User: The target is a DUF3310 domain-containing protein: MRHSHYHRDVKHLDTIDVYRVLQMFDVTDPCAQHAIKKLLCAGQRGVKTEEQDIREAHDTLARRLQMFAEDDAALEGAE

The starting antibody Fv, numbered sequentially along each chain, is: VH: QITLKESGPTLVKPTQTLTLTCTFSGFSLDTGVLGVSWIRQPPGKALEWLASIYQKDFKMYNPSLKSRLTVTKDTSKNQVVLTMTNMDPVDTATYYCARLILTFLDYWGQGTLVTVSS VL: DIQMTQSPSSLSTSVGDRVTITCRASQDVSDDVAWYQQKPGKAPKLLIYDADILGSGVASRFSGSGSGTDFTFTISSLQPEDVATYFCQQSSLGLFTFGQGTKLEIK

A model of the two together, with the target as the first chain:
């Protein structure tokens, strides 16, 4: 049961793109969405290197973690 | 069929707070990569992004306007609400809401002209 | 802040001509660029996303290219209904910036 979360049925699809992957795996956090898009296609388009794509994904996730901490501090202060 | 429509006052006095409602159909903010963005366009000028709201109330604001903006949603009504404080005549523009698919805006409302004057 | 600079600001050309519009980003935006068409009195319509992917239902005479800082939008054969203003847009890290627009007219 737990490992079924890693599988999605694609038999009805000829092709999938990054947005379909995000939808099918129910990725709802925008920072996670941006990071996954950069990682899945890292180094495959334009002049941007794979390392740069990975670094941008890292920076996006780091900003997200900072937002969690900000929100937690606000909740503790607002009660 | 996907539609969005902006509603709210068309005339606002300087210093007042503008509240605009985006009512949409054909999609829900409960799913996937979907969000709603607010964009404005002064007459004859460029588009300016204001704010975006996603599923789980994740929000992004234009840094130059962040102190004046609040975006919220009511998922049960398929509505997103933009509030902009301390309106000024330079804020006169057509205001749009649009569906956000992470990096682009695929469906737009028709827009509503908001005039800020005495 | 990332600036998007479009060129030219206006263009007048003939039906059937190839039209080219460029955008330059002030810093690397990867392929996170979209192009929109806006007709007078109407809301923008998405044409191109991810620099080179055609939007759903968009005519194949429209295309885009580029990555990093330099982006190009092309109409392969101008049609009368293509009279509009065209905008590029970047969305790096969830922050959106639009180009100032290119007004396209037919001679």

Expert: Every structure and binding outcome here is predicted by computation, not measured.

User: Would heavy L102D with light Y49F leave binding unaffected?

Expert: Yes, predicted binding is essentially unaffected, so the start remains the incumbent. Heavy L102 rests against target Y19, Q33 and H34. Aspartate instead hydrogen-bonds to H34 and forms a salt bridge with target K37, perhaps offsetting the lost packing. Light Y49F removes only a faint contact with target Y19.

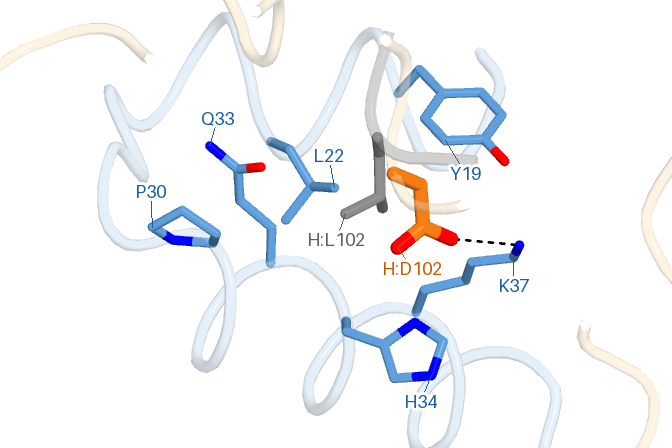
Heavy L102D (old side chain gray, new orange) near target Y19, H34 and K37 (blue). In every panel, a dashed line is a polar contact in that particular model; the text follows the consensus of the predictions, so the two can differ.

User: Is the light S91T, L93H variant predicted to be the better binder?

Expert: No, it is predicted comparable and is set aside. Light T91 only grazes target H34, while histidine at light 93 lies against target T60 as leucine does.

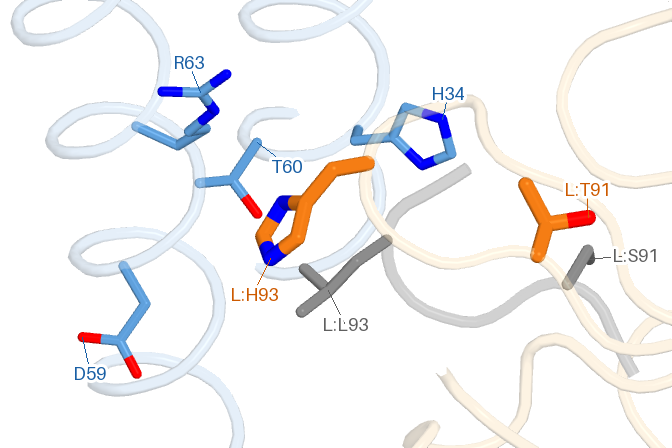
Light S91T and L93H near target H34 and T60.

User: Does heavy G32A with light L93G enhance affinity over the incumbent?

Expert: No, modelled affinity is comparable, so neither is kept. Heavy 32 trades a backbone hydrogen bond to target Q33 for contact with target D26. Light G93, lacking a side chain, releases target T60.

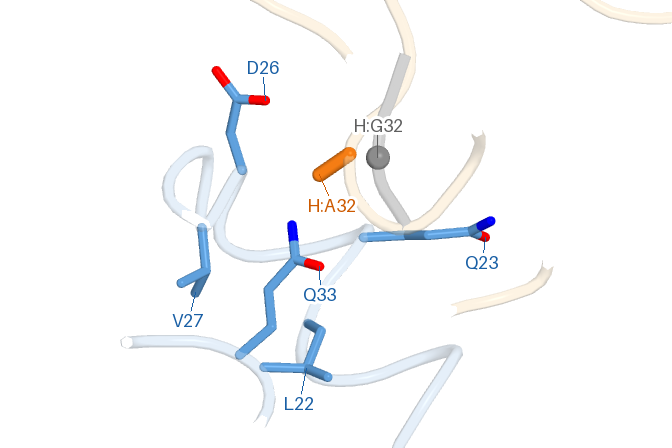
Heavy G32A near target Q23, D26 and Q33.

User: Would heavy L34F with light G94F leave binding unaffected?

Expert: No, predicted binding rises, making this the incumbent. In CDR-L3, light G94 hardly reaches target H34, whereas phenylalanine covers target P30, C31 and H34. Heavy F34 only brushes target Q23. Burying that largely nonpolar patch is the likelier cause, though neither swap is isolated.

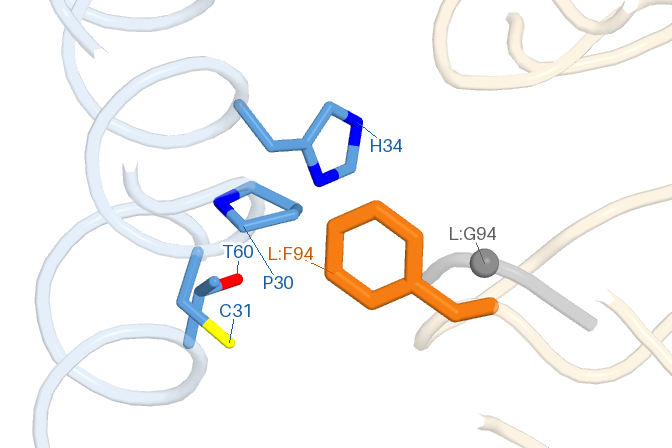
Light G94F near target P30, C31 and H34.

User: Is the light I53T, F94L variant predicted to bind better?

Expert: No, it is predicted comparable, and the incumbent stays. Light 53 loses a marginal contact with target R45. Light L94 retains only target P30, suggesting that a sizeable aliphatic group can stand in for the ring.

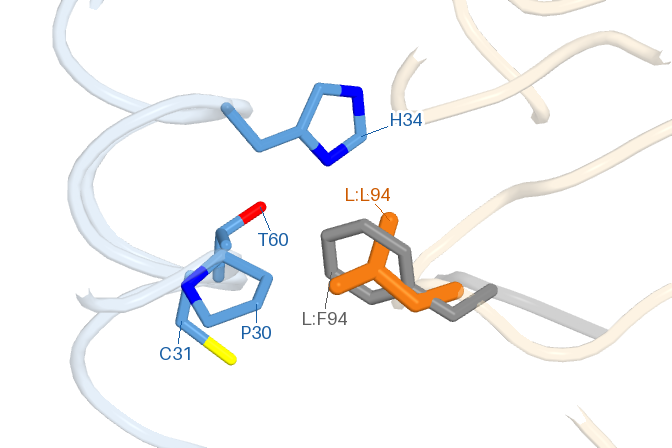
Light F94L near target P30, C31 and H34.

User: Does the light D32I, F94Y variant show enhanced affinity?

Expert: No, predicted affinity is greatly diminished, so both are dropped. The incumbent's light D32 hydrogen-bonds to target H34 and pairs with target K37 and K38, which isoleucine cannot do. Tyrosine adds a hydroxyl to the ring covering target P30. Either could hurt, but the variant has no reliable modelled placement to inspect.

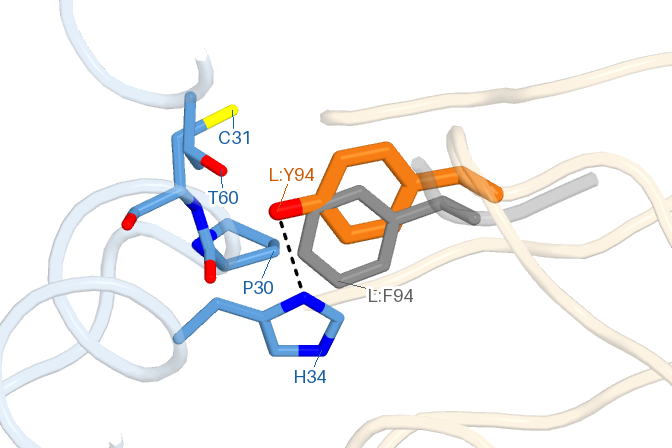
Light F94Y with target P30, C31 and H34.

User: Would heavy F104L with light D31Q leave binding unaffected?

Expert: No, predicted binding drops, and the incumbent holds. The smaller heavy L104 nearly loses target Y19. Light D31 forms salt bridges with target K38 and R45, while neutral glutamine lies against target V47 and K48. Lost packing and lost charge may both matter.

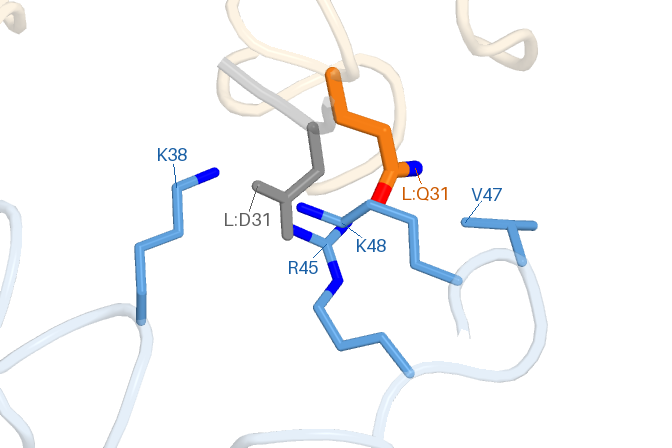
Light D31Q near target K38, R45, V47 and K48.

User: Is heavy L102V with light D31Y predicted to be the better binder?

Expert: No, it is predicted worse and is discarded. Heavy V102 keeps target Q33 and H34 but exchanges P30 for Y19. Light Y31 leans on target R45 without either salt bridge, again hinting that the charge matters.

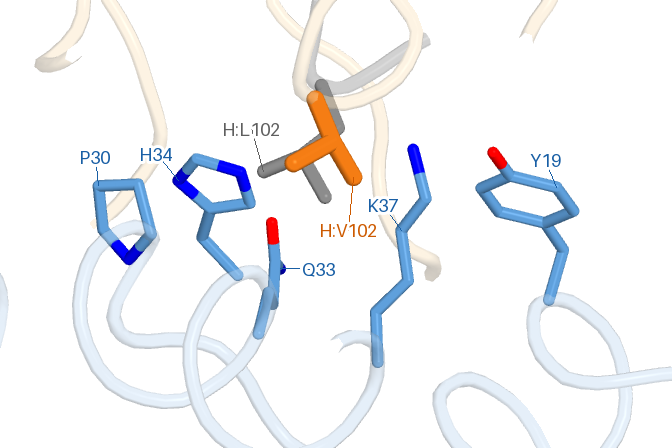
Heavy L102V near target Y19, P30, Q33 and H34.

User: Does heavy K56A with light F94S enhance affinity?

Expert: No, computed affinity is diminished, so neither is kept. Heavy A56 no longer reaches target T28. Light S94 hydrogen-bonds to target H34, probably a poor return for the ring's broad packing.

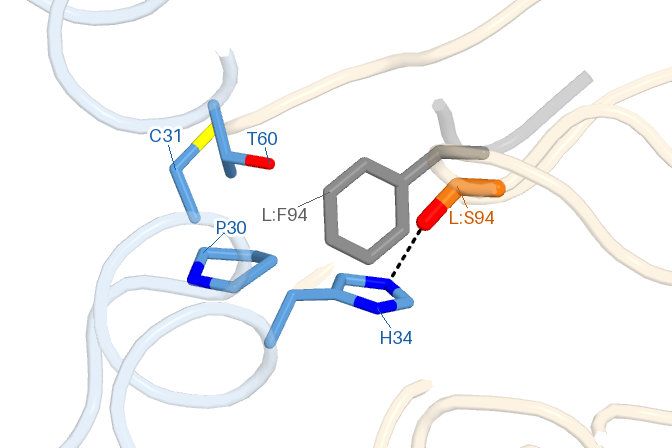
Light F94S near target P30, C31 and H34.

User: Is it true that heavy K56Y with light D31Q would leave binding unaffected?

Expert: No, binding is expected to drop, and the incumbent stays. Heavy Y56 preserves contact with target T28. Light Q31 again gives up its salt bridges, and neighbouring light D32 loses those to target K37 and K38, which points toward weakened charge pairing.

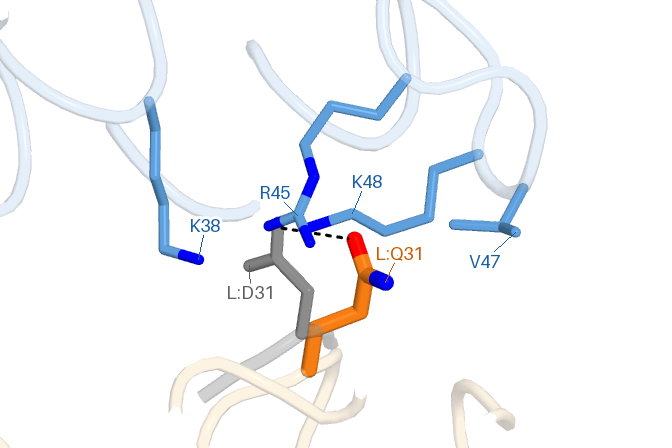
Light D31Q near target K38, R45, V47 and K48.

User: Is the light S30I, F94L variant predicted to bind better?

Expert: No, it is predicted comparable and is not adopted. Light S30 hydrogen-bonds to target K38, K48 and E56. Isoleucine instead packs against target Q52 and E56, possibly compensating. Light L94 again holds just target P30.

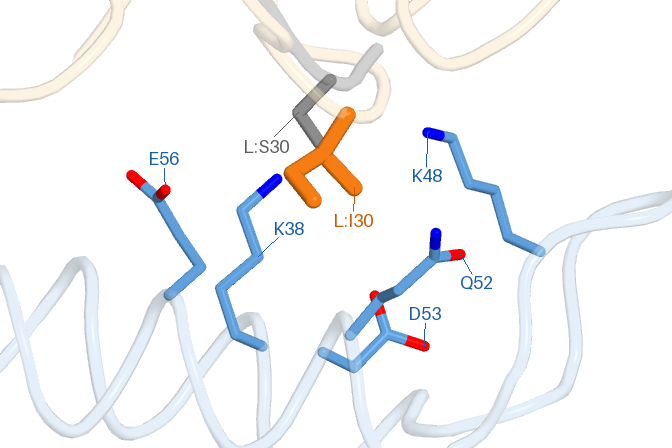
Light S30I near target K38, K48, Q52 and E56.

User: Does heavy G32A with light S92E enhance affinity over the incumbent?

Expert: Yes, predicted affinity is enhanced, and both carry forward. Heavy G32 only skims the target, whereas alanine settles against target Q23 with a backbone hydrogen bond. Light 92 has no stable contact before or after, though an acid may suit the basic target surface. Since heavy G32A brings no gain in its earlier pairing, it cannot take sole credit.

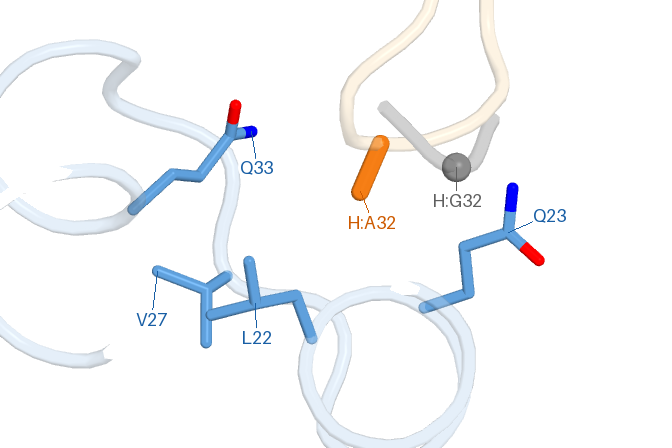
Heavy G32A near target Q23, V27 and Q33.

User: Would heavy L102M with light V29I leave binding unaffected?

Expert: No, predicted binding rises, giving a new incumbent. In CDR-H3, heavy M102 keeps target Y19, Q33 and H34, gives up P30 and reaches L22 and K37. Its long, flexible side chain may fit these helices better than branched leucine. Light I29 gains only a glancing contact with target K48, but could contribute.

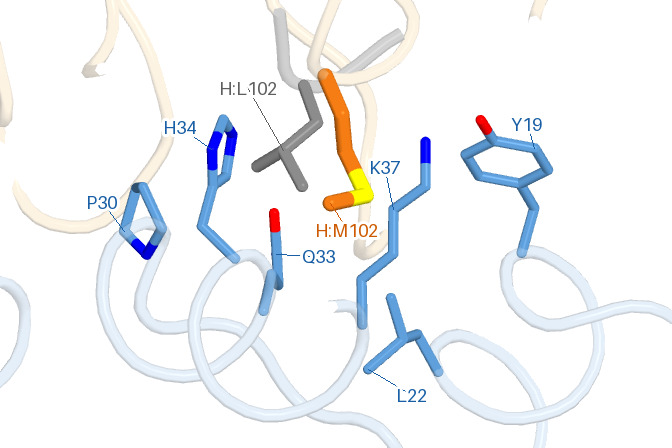
Heavy L102M near target Y19, L22, Q33, H34 and K37.

User: Is heavy Q55T with light F94V predicted to be the better binder?

Expert: No, it is predicted far worse and is dropped. Heavy T55 still meets target T28, and light V94 still meets target P30, C31 and H34, so these contacts do not explain the fall. Valine may fill the patch less well, and heavy A32 also loses its hold on target Q23.

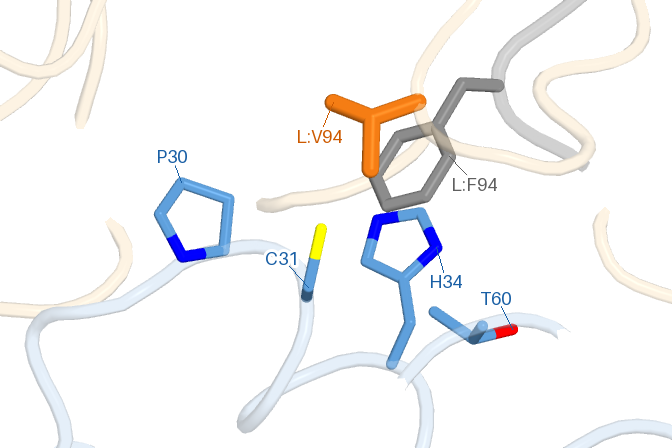
Light F94V near target P30, C31 and H34.

User: Does heavy F58Y with light S30T show enhanced affinity?

Expert: No, modelled affinity is comparable, and the incumbent stays. Both swaps are conservative: the heavy 58 ring still covers target P30, C31 and M67, and light 30 still hydrogen-bonds to target R45.

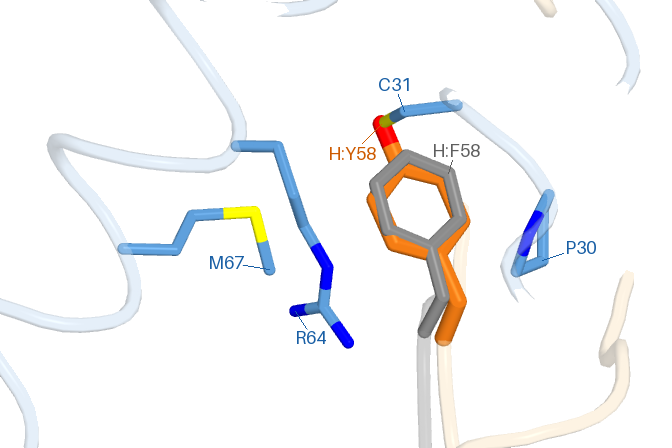
Heavy F58Y near target P30, C31 and M67.

User: Would light Y49N with light F94N leave binding unaffected?

Expert: No, predicted binding drops sharply, so neither is kept. Light 49, in the framework, loses faint contacts with target D17 and Y19. Light N94, like serine, replaces the ring's packing with a hydrogen bond to target H34, plausibly the costlier change.

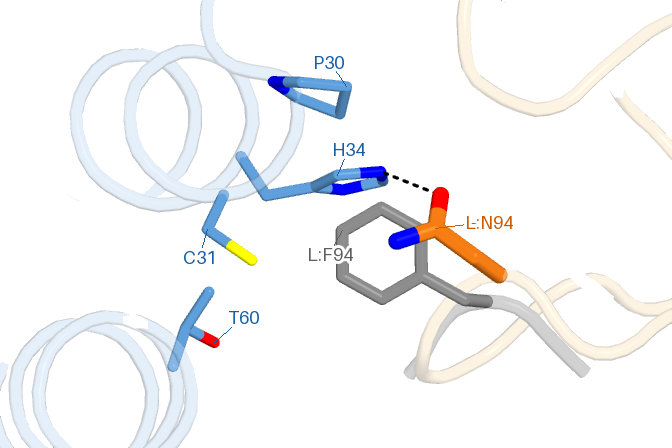
Light F94N near target P30, C31 and H34.

User: Is heavy F58I with light D50Y predicted to bind better?

Expert: No, it is predicted far worse and is rejected. Heavy I58 keeps target P30 but leaves C31 and M67 for D29. Light D50 hydrogen-bonds to target Y19 and forms a salt bridge with target K37. Tyrosine loses both, resting on K37 with a backbone hydrogen bond to target R45. The antibody also shifts position, so the blame is hard to divide.

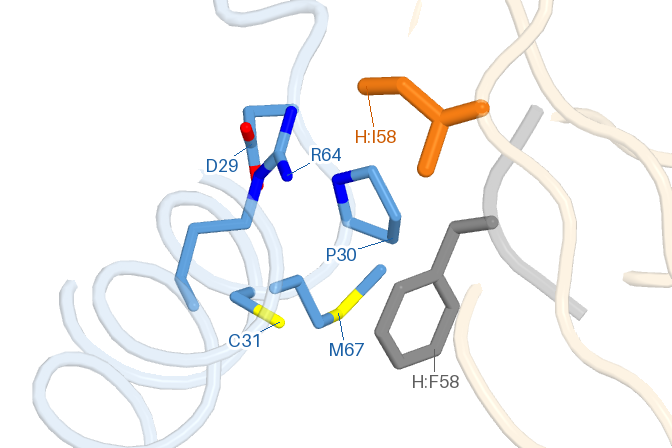
Heavy F58I near target D29, P30, C31 and M67.

User: Which design is best overall?

Expert: The incumbent carrying heavy G32A, L34F and L102M with light V29I, S92E and G94F. It is predicted to bind far better than the start, with moderate confidence in its interface.

Its sequence is: VH: QITLKESGPTLVKPTQTLTLTCTFSGFSLDTAVFGVSWIRQPPGKALEWLASIYQKDFKMYNPSLKSRLTVTKDTSKNQVVLTMTNMDPVDTATYYCARLIMTFLDYWGQGTLVTVSS VL: DIQMTQSPSSLSTSVGDRVTITCRASQDISDDVAWYQQKPGKAPKLLIYDADILGSGVASRFSGSGSGTDFTFTISSLQPEDVATYFCQQSELFLFTFGQGTKLEIK

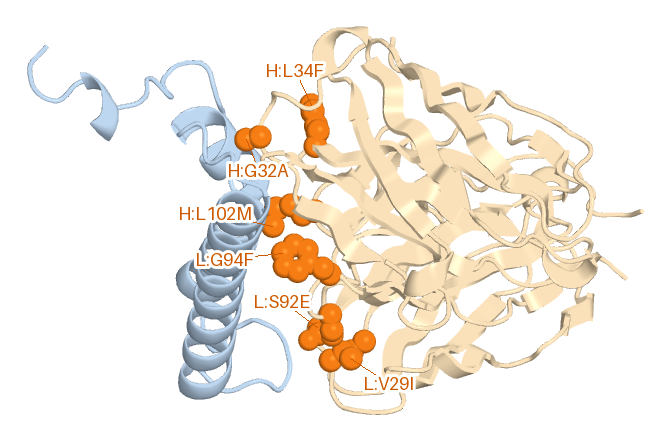
The final complex, with the target pale blue, the binder pale orange and side chains that differ from the start as orange spheres.

User: What does this target want from a binder?

Expert: The predictions favor nonpolar packing on its helices and acids beside its basic residues, though paired swaps make each position's role an inference. Light F94 and an aromatic at heavy 58 cover target P30 and C31, heavy M102 and F104 meet target Y19, and small heavy A32 fits against target Q23. Light D31, D32 and D50 face the region around target K37 and R45, and in the final model light E92 pairs with target K48.

Light 30 and 93 appear tolerant, and leucine can serve at light 94. The predictions argue against small or polar residues there, and variants with valine or tyrosine also fare badly. They likewise favor keeping the rings at heavy 58 and 104 and avoiding neutral replacements for the aspartates at light 31, 32 and 50.